# Fitting a nanobody to a charged and hydrophobic surface on a HEPN domain

A surface that mixes charged and hydrophobic side chains poses a chemical problem. Covering its hydrophobic parts is favorable, but doing so can strip water from nearby charges, which then need new partners. The target here, a HEPN domain-containing protein from Thermoprotei, presents such a surface on its helices and loops, and the binder is a nanobody. All structures and binding effects described below come from computation, and none has been measured.

Target sequence: MKRVEDWIKQAERDLEEARYAKSGGYYELACFLSQQCAEKAVKGLLQFQGIEKRGHSISHLLTNPPADILQCATFLDKQYTPSRYPDVYYEGAPYEYYTERDADECINCAIRILNWVKGQIK

Starting nanobody: QVQLVESGGGVVQPGRSLRLSCAASGFTGIIIYMGWYRQAPGKQRELVARIYLFSGPTNYADSVKGRFTISRDNSKNTMYLQMNSLKPEDTAVYYCAANIFLPGGGASDYWGQGTQVTVSS

Computed backbone of the complex, before any changes:
Amino acid sequence: MKRVEDWIKQAERDLEEARYAKSGGYYELACFLSQQCAEKAVKGLLQFQGIEKRGHSISHLLTNPPADILQCATFLDKQYTPSRYPDVYYEGAPYEYYTERDADECINCAIRILNWVKGQIK
Amino acid sequence: QVQLVESGGGVVQPGRSLRLSCAASGFTGIIIYMGWYRQAPGKQRELVARIYLFSGPTNYADSVKGRFTISRDNSKNTMYLQMNSLKPEDTAVYYCAANIFLPGGGASDYWGQGTQVTVSS
């Protein structure tokens, strides 16, 4: 129970940071933090269920979630960017093309997943 | 080339205060959060306090609540730990850590070299 609460508190912190990042014009950061929020929320759910899974893919951590939750999870999975060495370049996801609308969608997905997880933990 | 440099450690008597500083440099990006960790001889490293870019201080260890205060000056990329009412149990190497978001490259953790704090009667 305490470890589950810690996961949820960390997820809530990430969401709060994501909202501030969006208001400051840091849209890619807002999406990254939204993904982190949802990942931590789902890890809290797994802890509550006594399931051990690792990884950063929200959709792969979940088992048979509602369709709208799976859609949000799949969308947010695209927002996670692993650490990079200076000599590695990633094509097709330039940070300068993130918009306020992208950040809104990321944050809304994080909210939906977080609220769903909280409902599952009763 | 990210550098985190701690300063302010030393030897003090119980009941006294110290202020630690950590300056971050050598990057183009955003520090999502910074934190102080400590490691006493023969013990595991533990989180002392963390501070987020927007939402502020959090995660104070129970043993330091009410005595230690974390703060940051975002214009200087510098974090501080005000340590009041120091106890022998606070003796440890204190490490600065930062989670730094590099646009297009995600976020990574970085660590300083540590600064010794010794509280002895």
């Amino acid at each position: 129970m305490k470890r589950v609460e810690d996961w949820i508190k960390q997820a809530e912190r990430d969401l709060e940071e994501a909202r501030y990042a969006k208001s400051g014009g840091y849209y890619e950061l807002a999406c990254f933090l939204s993904q982190q929020c949802a990942e931590k929320a789902v890890k809290g759910l797994l802890q509550f269920q006594g399931i051990e899974k690792r990884g950063h893919s929200i959709s792969h951590l979940l088992t048979n979630p509602p369709a709208d939750i799976l859609q949000c999870a799949t969308f947010l999975d695209k927002q996670y960017t692993p650490s990079r060495y200076p000599d590695v370049y990633y094509e097709g996801a330039p940070y300068e093309y993130y918009t306020e609308r992208d950040a809104d969608e990321c944050i809304n997905c994080a909210i939906r997943i977080l609220n769903w997880v909280k409902g599952q933990i009763k | 080339q990210v550098q985190l440099v701690e300063s302010g450690g030393g030897v003090v008597q119980p009941g006294r205060s110290l202020r630690l500083s950590c300056a971050a440099s050598g990057f183009t990006g955003i520090i999502i959060y910074m934190g102080w960790y400590r490691q006493a001889p023969g013990k595991q490293r533990e989180l002392v306090a963390r501070i987020y870019l927007f939402s502020g201080p959090t995660n104070y260890a129970d043993s330091v609540k009410g005595r230690f205060t974390i703060s940051r000056d975002n214009s200087k990329n510098t974090m501080y730990l005000q340590m009041n009412s120091l106890k022998p149990e606070d003796t440890a190497v204190y490490y600065c850590a930062a989670n730094i978001f590099l646009p297009g490259g995600g976020a990574s953790d970085y660590w300083g070299q540590g600064t010794q704090v010794t509280v002895s009667s």

Residues are numbered sequentially along each chain, without an antibody numbering scheme. All three of the nanobody's binding loops, or CDRs, meet the target. In CDR1, I30 lies against target Y26 and L29, and I32 against target L29 and L33. In CDR2, Y52, F54, S55 and T58 face the target helix that carries R13, E17, Y20 and A21. In CDR3, F101 covers target E28, L29 and F32, while G104 and S108 supply hydrogen bonds.

Each trial mutates the parent sequence, meaning the best design so far, and is compared with it.

## 1. F101L + G104K

The double mutant F101L + G104K ranks lower than the starting design. In the parent sequence, binder F101 rests on target E28, L29 and F32, and the backbone of binder G104 forms a hydrogen bond with target E28. The variant cannot be placed reliably on the target, so its contacts are unknown. Losing the aromatic ring could be responsible, as could replacing a flexible glycine with a long, charged lysine. Neither mutation is kept.

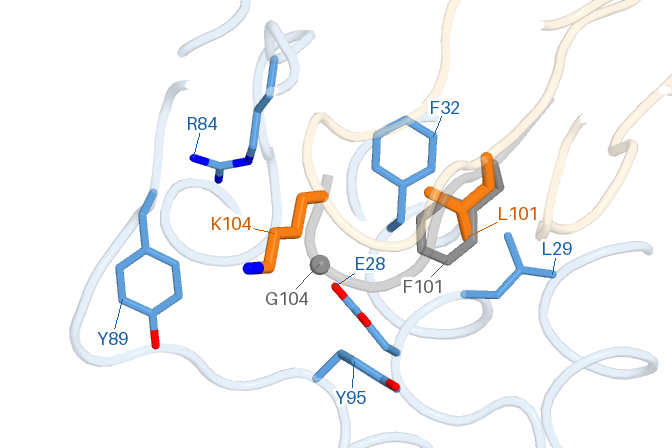
F101L + G104K is laid onto the parent's pose near target E28, L29, F32 and Y95, with old side chains in gray, new ones in orange and target residues in blue. These views use one predicted model apiece and draw its polar contacts as dashes; only those that persist from model to model count as bonds in the text.

## 2. F101V

F101V is expected to be a weaker binder and is set aside. Again, no dependable binding arrangement emerges, but this time the loss belongs to position 101 alone. Valine is hydrophobic, yet shorter than phenylalanine and branched close to the backbone. Spanning target E28, L29 and F32 probably takes the reach and broad face of a ring, which the leucine in trial 1 also lacks.

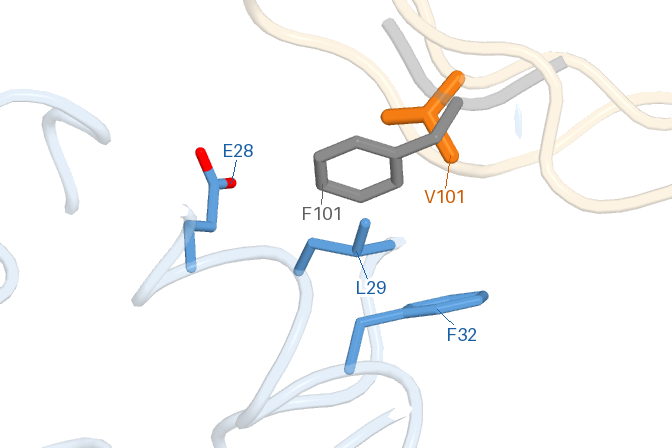
F101V is overlaid on the parent's pose beside target E28, L29 and F32.

## 3. L102Y

The predicted effect of L102Y is positive. Binder L102, in CDR3, has no persistent contact with the target, whereas tyrosine reaches target P86. Aromatic rings often pack well against proline, which may help in this pose. Contacts also change in the other loops: the backbone of binder L53 gains a hydrogen bond to target E17, binder S55 meets target Y20, and binder I30 leaves target L29. The benefit therefore need not be local. This variant becomes the parent sequence.

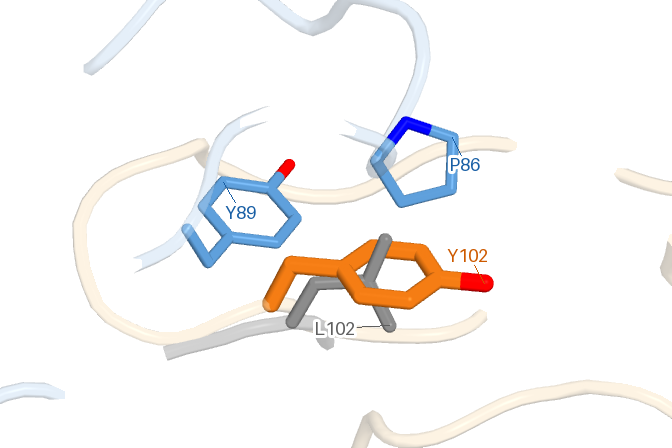
L102Y is shown with target P86 and Y89.

## 4. Y52A

Y52A ranks far lower, and the parent sequence stays as it is. Binder Y52, in CDR2, lies against target R13 and E17. Tyrosine suits such neighbors because its ring can cover the carbon portions of long charged side chains while its hydroxyl tolerates polar surroundings. Alanine leaves only a methyl group, and the variant has no well-defined position on the target. This suggests that Y52 anchors the loop.

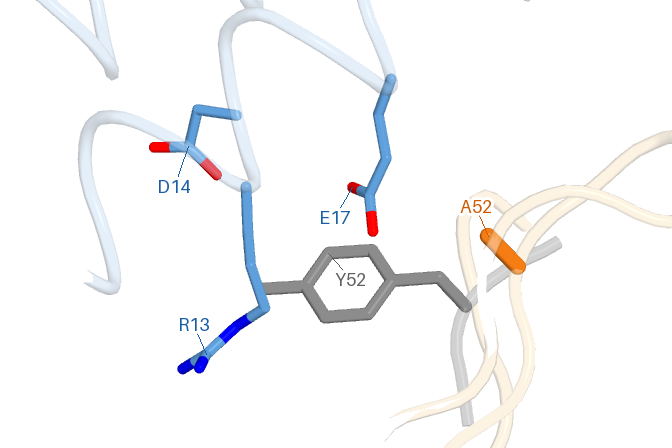
Y52A is shown beside target R13, D14 and E17.

## 5. F54L + Y102L

With F54L + Y102L, the nanobody is expected to be a stronger binder. Binder F54 touches target E17, Y20, A21 and Y26 and makes a backbone hydrogen bond to E17; leucine retains only the contact with A21. At binder position 102, the restored leucine now touches target P86, as the tyrosine does.

Elsewhere, binder I30 regains target L29, binder P57 meets target R13, and binder A107 forms a backbone hydrogen bond to target S83. Binder L53 and S55 lose their backbone hydrogen bonds to target E17, and S55 also leaves target E16. A smaller residue at 54 may let the interface settle more comfortably, although the trial does not separate the mutations. Both are carried forward, so the parent sequence now differs from the start only by F54L, which supports leucine at that position.

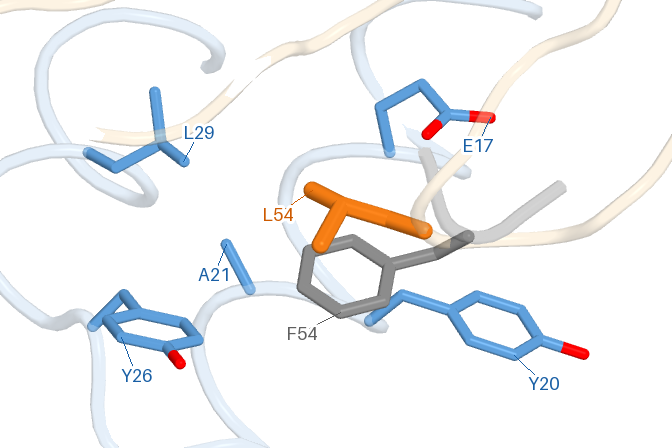
F54L is shown among target E17, Y20, A21, Y26 and L29.

## 6. Y52E

Y52E has a strongly negative predicted effect and is rejected. Binder Y52 still lies against target R13 and E17 in the parent sequence, while the variant yields no trustworthy complex. Glutamate could in principle pair with R13, but it would also bring a negative charge close to E17. Since alanine and glutamate both fare so poorly, the simplest inference is that the missing ring matters, with repulsion a possible extra cost here.

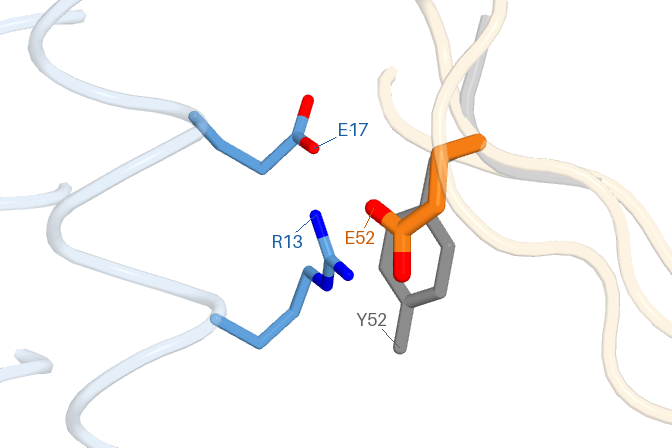
Y52E is superimposed on the parent's pose next to target R13 and E17.

## 7. L54Y

L54Y ranks lower than the parent sequence. Binder L54 sits against target A21, whereas tyrosine contacts target Y20 and makes a backbone hydrogen bond to target E17. Across the interface, the backbone bond from binder A107 to target S83 disappears. Both phenylalanine and tyrosine at 54 come with the bond to E17, yet leucine outranks them, perhaps because a compact side chain fits better beside A21. Leucine stays.

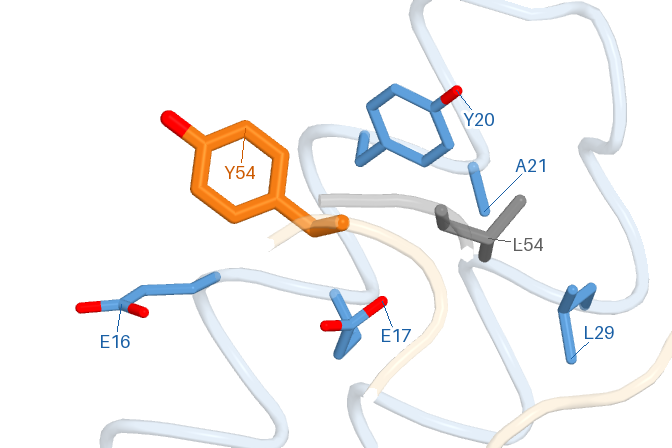
L54Y is shown with target E16, E17, Y20, A21 and L29.

## 8. I30G + S108Y

I30G + S108Y is expected to be a much weaker binder. In the parent sequence, binder I30 covers target Y26 and L29, and binder S108 forms a hydrogen bond with target S83. The variant's placement is too uncertain to assign new contacts. Glycine removes a hydrophobic side chain from CDR1, while tyrosine puts a bulky ring at a small polar contact in CDR3. Either or both could explain the loss, and neither is retained.

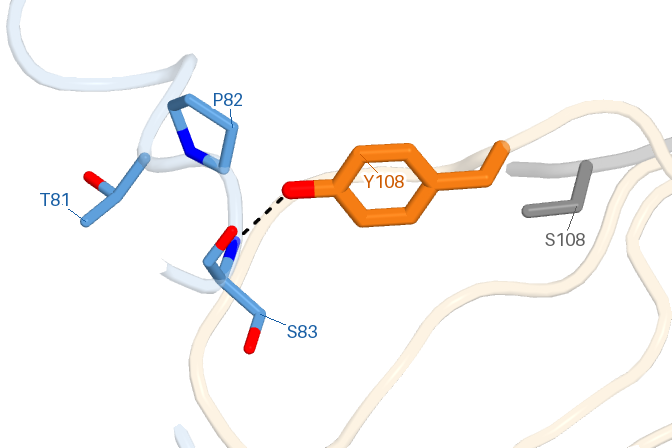
S108Y is shown near target T81, P82 and S83.

## 9. G105E + G106L

For G105E + G106L, the predicted effect is negative. These CDR3 glycines only graze the target, G105 around T81 to R84 and Y89, and G106 at F32 and T81. In the variant, binder E105 finds no lasting partner, while L106 lies against target F32 and Y80. The nanobody shifts, and binder A107 loses its backbone hydrogen bond to target S83. An unpaired charge or reduced loop flexibility may outweigh the added packing. The parent sequence is unchanged.

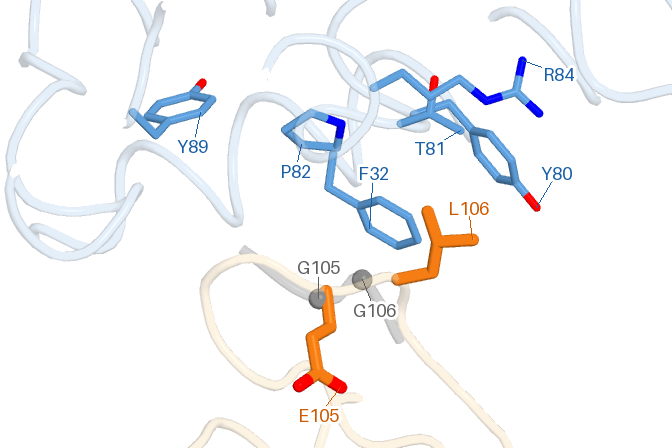
G105E + G106L is shown with target F32, Y80, T81, P82, R84 and Y89.

## 10. P57Y + G106L

P57Y + G106L ranks higher and becomes the parent sequence. Binder position 57, in CDR2, touches target R13 both before and after, but tyrosine offers an aromatic face, generally a good partner for arginine. Binder G106 brushes target F32 and T81, whereas L106 holds no consistent contact here. The pose moves and binder A107 again loses its backbone bond to target S83, so that bond is not required for a higher rank. This trial alone cannot assign the gain to either mutation.

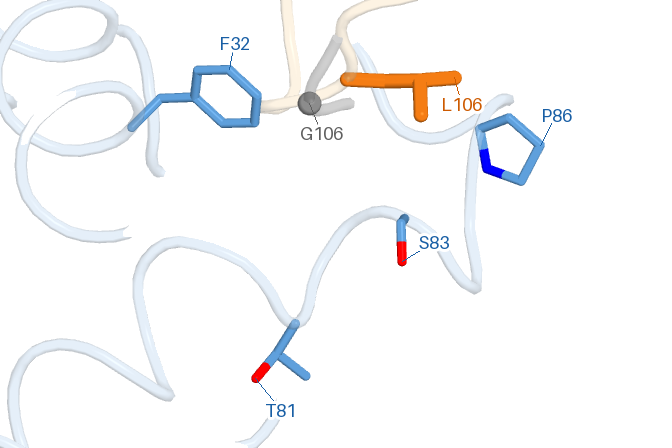
G106L is shown near target F32, T81, S83 and P86.

## 11. L106G

The reversion L106G ranks about the same, so the parent sequence retains L106. The leucine has no stable target contact, and glycine merely skims target F32, T81 and P82 as the pose shifts. This neutral result clarifies trial 10: the gain survives without the leucine, which points to P57Y as its source. It also makes G105E the likelier liability in trial 9, although the background there is different.

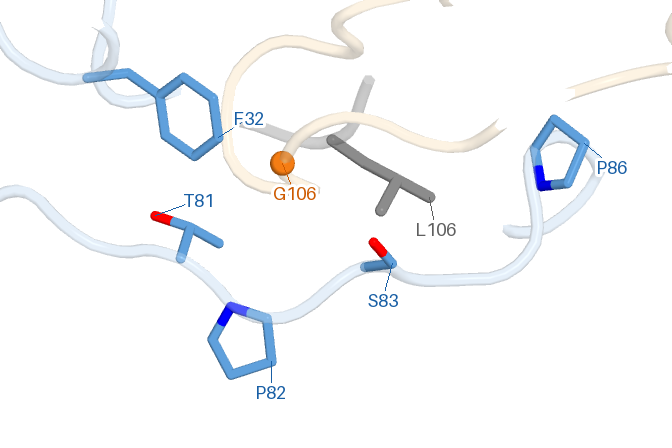
L106G is shown with target F32, T81, P82, S83 and P86.

## 12. Y57L

The predicted effect of Y57L is large and negative, so tyrosine stays. Binder L57 still touches target R13 and also reaches target E16. As the nanobody repositions, binder L54 and S55 gain backbone hydrogen bonds to target E17, and L54 also presses against that residue. These added contacts do not explain the drop. Tyrosine is now favored over both proline and leucine at 57, suggesting that the kind of contact with R13 matters. One possibility is a cation–π interaction, the attraction between a positive charge and an aromatic face.

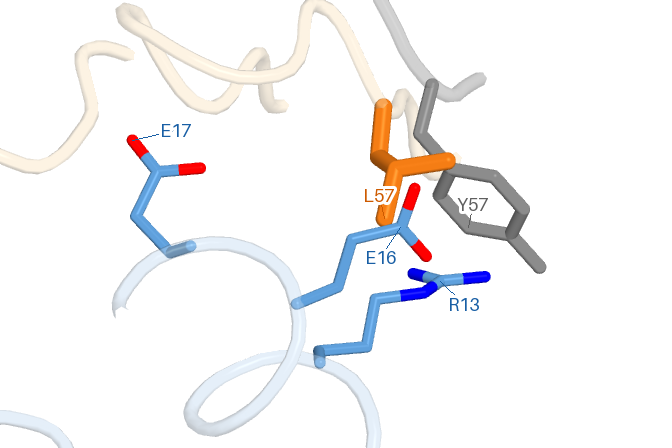
Y57L is shown beside target R13, E16 and E17.

## 13. L102Y

In this background, the predicted effect of L102Y is neutral, and it is not adopted. Neither leucine nor tyrosine at binder position 102 now engages the target steadily, although binder P103 gains a contact with target P94. Compare trial 3, where the same mutation reaches target P86 and ranks higher. The value of a side chain appears to depend on where the rest of the binder places it.

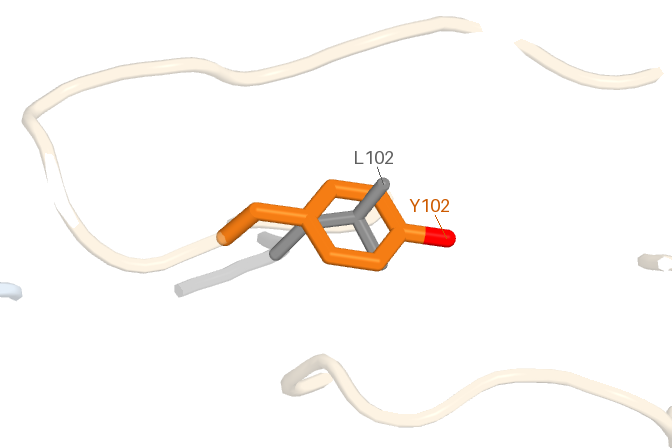
L102Y is shown with no target residue close enough to be drawn.

## 14. I30F + G105V

I30F + G105V ranks lower and is discarded. Phenylalanine at binder position 30 meets the same target residues as isoleucine, Y26 and L29. Binder G105 only brushes target E28, while valine rests against target P86. The contacts give no clear reason for the loss. The larger ring may fit less well, or valine may restrict the CDR3 backbone. Both trials that replace G105 rank lower, but each includes a second mutation.

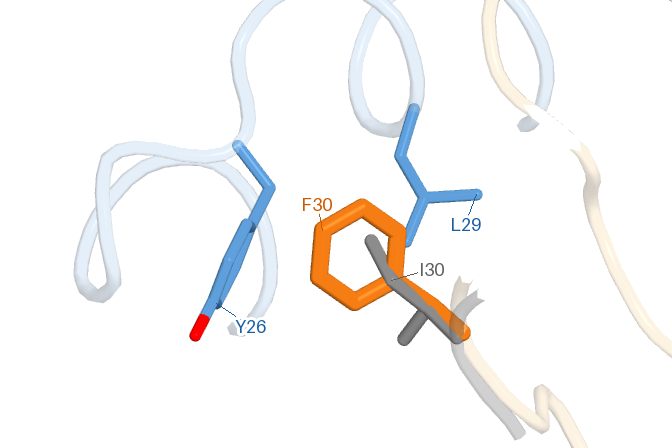
I30F is shown against target Y26 and L29.

## 15. L53F + L106G

L53F + L106G is expected to be a stronger binder, and both mutations are kept. Binder position 53, in CDR2, makes no sustained target contact as either leucine or phenylalanine. Binder position 106 goes from no regular contact to a light touch on target T81. Because L106G alone is neutral on this same parent sequence in trial 11, the gain points to L53F. The contacts do not explain it, though the ring might support the shape of CDR2 from within the nanobody.

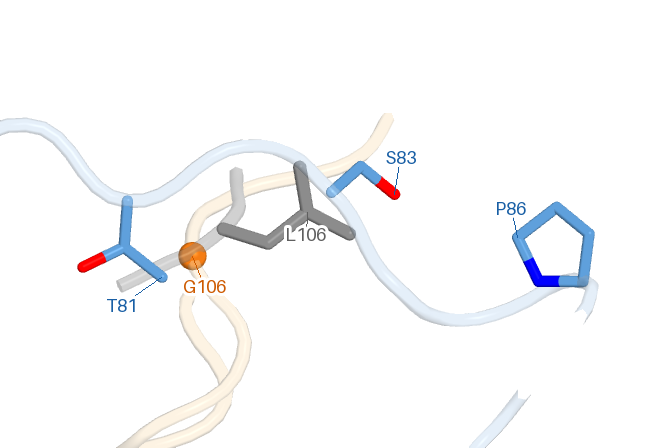
L106G is shown near target T81, S83 and P86.

## What the predictions favor at this site

The best design is the variant from trial 15, which ranks far higher than the start and has a confidently predicted interface. Its net mutations are L53F + F54L + P57Y, all in CDR2.

Final nanobody: QVQLVESGGGVVQPGRSLRLSCAASGFTGIIIYMGWYRQAPGKQRELVARIYFLSGYTNYADSVKGRFTISRDNSKNTMYLQMNSLKPEDTAVYYCAANIFLPGGGASDYWGQGTQVTVSS

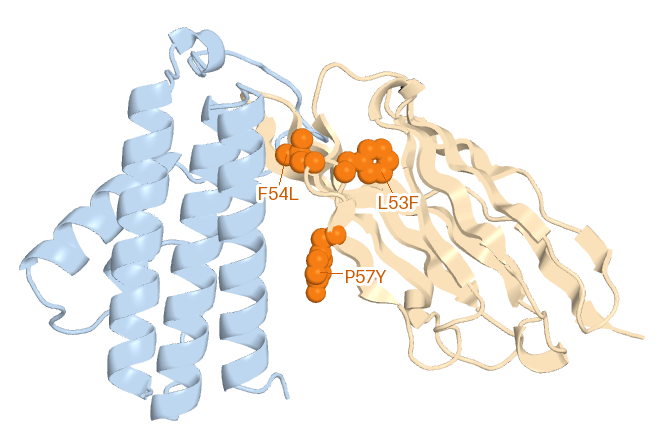
The whole final complex is shown with the target in pale blue, the binder in pale orange and the side chains that differ from the start as orange spheres.

The predictions favor aromatic side chains against the target's charged helix: binder Y52 on target R13 and E17, and binder Y57 on R13. Nearby, they prefer leucine to an aromatic ring at binder position 54, which finally rests on target A21 and Y26. Binder S55 adds a hydrogen bond to target E17, and phenylalanine is favored at binder position 53, possibly for an indirect reason.

Over the hydrophobic patch, the predictions favor the ring of binder F101 against target E28, L29 and F32. Binder I30 and I32 together cover target Y26, L29 and L33, while binder P103 and A107 meet target Y95 and F32, respectively. The small binder residues G104 and S108 keep hydrogen bonds to target E28 and S83. Of this group, only F101 is tested alone. Binder positions 102 and 106 tolerate the alternatives tried in the later designs.

The clearest changes to avoid are alanine or glutamate at binder position 52, leucine at 57, valine at 101 and tyrosine at 54. Paired mutations also argue, less directly, against replacing I30 or enlarging G104, G105 and S108. Overall, the predictions favor well-matched side chains at the anchoring positions over simply adding contacts.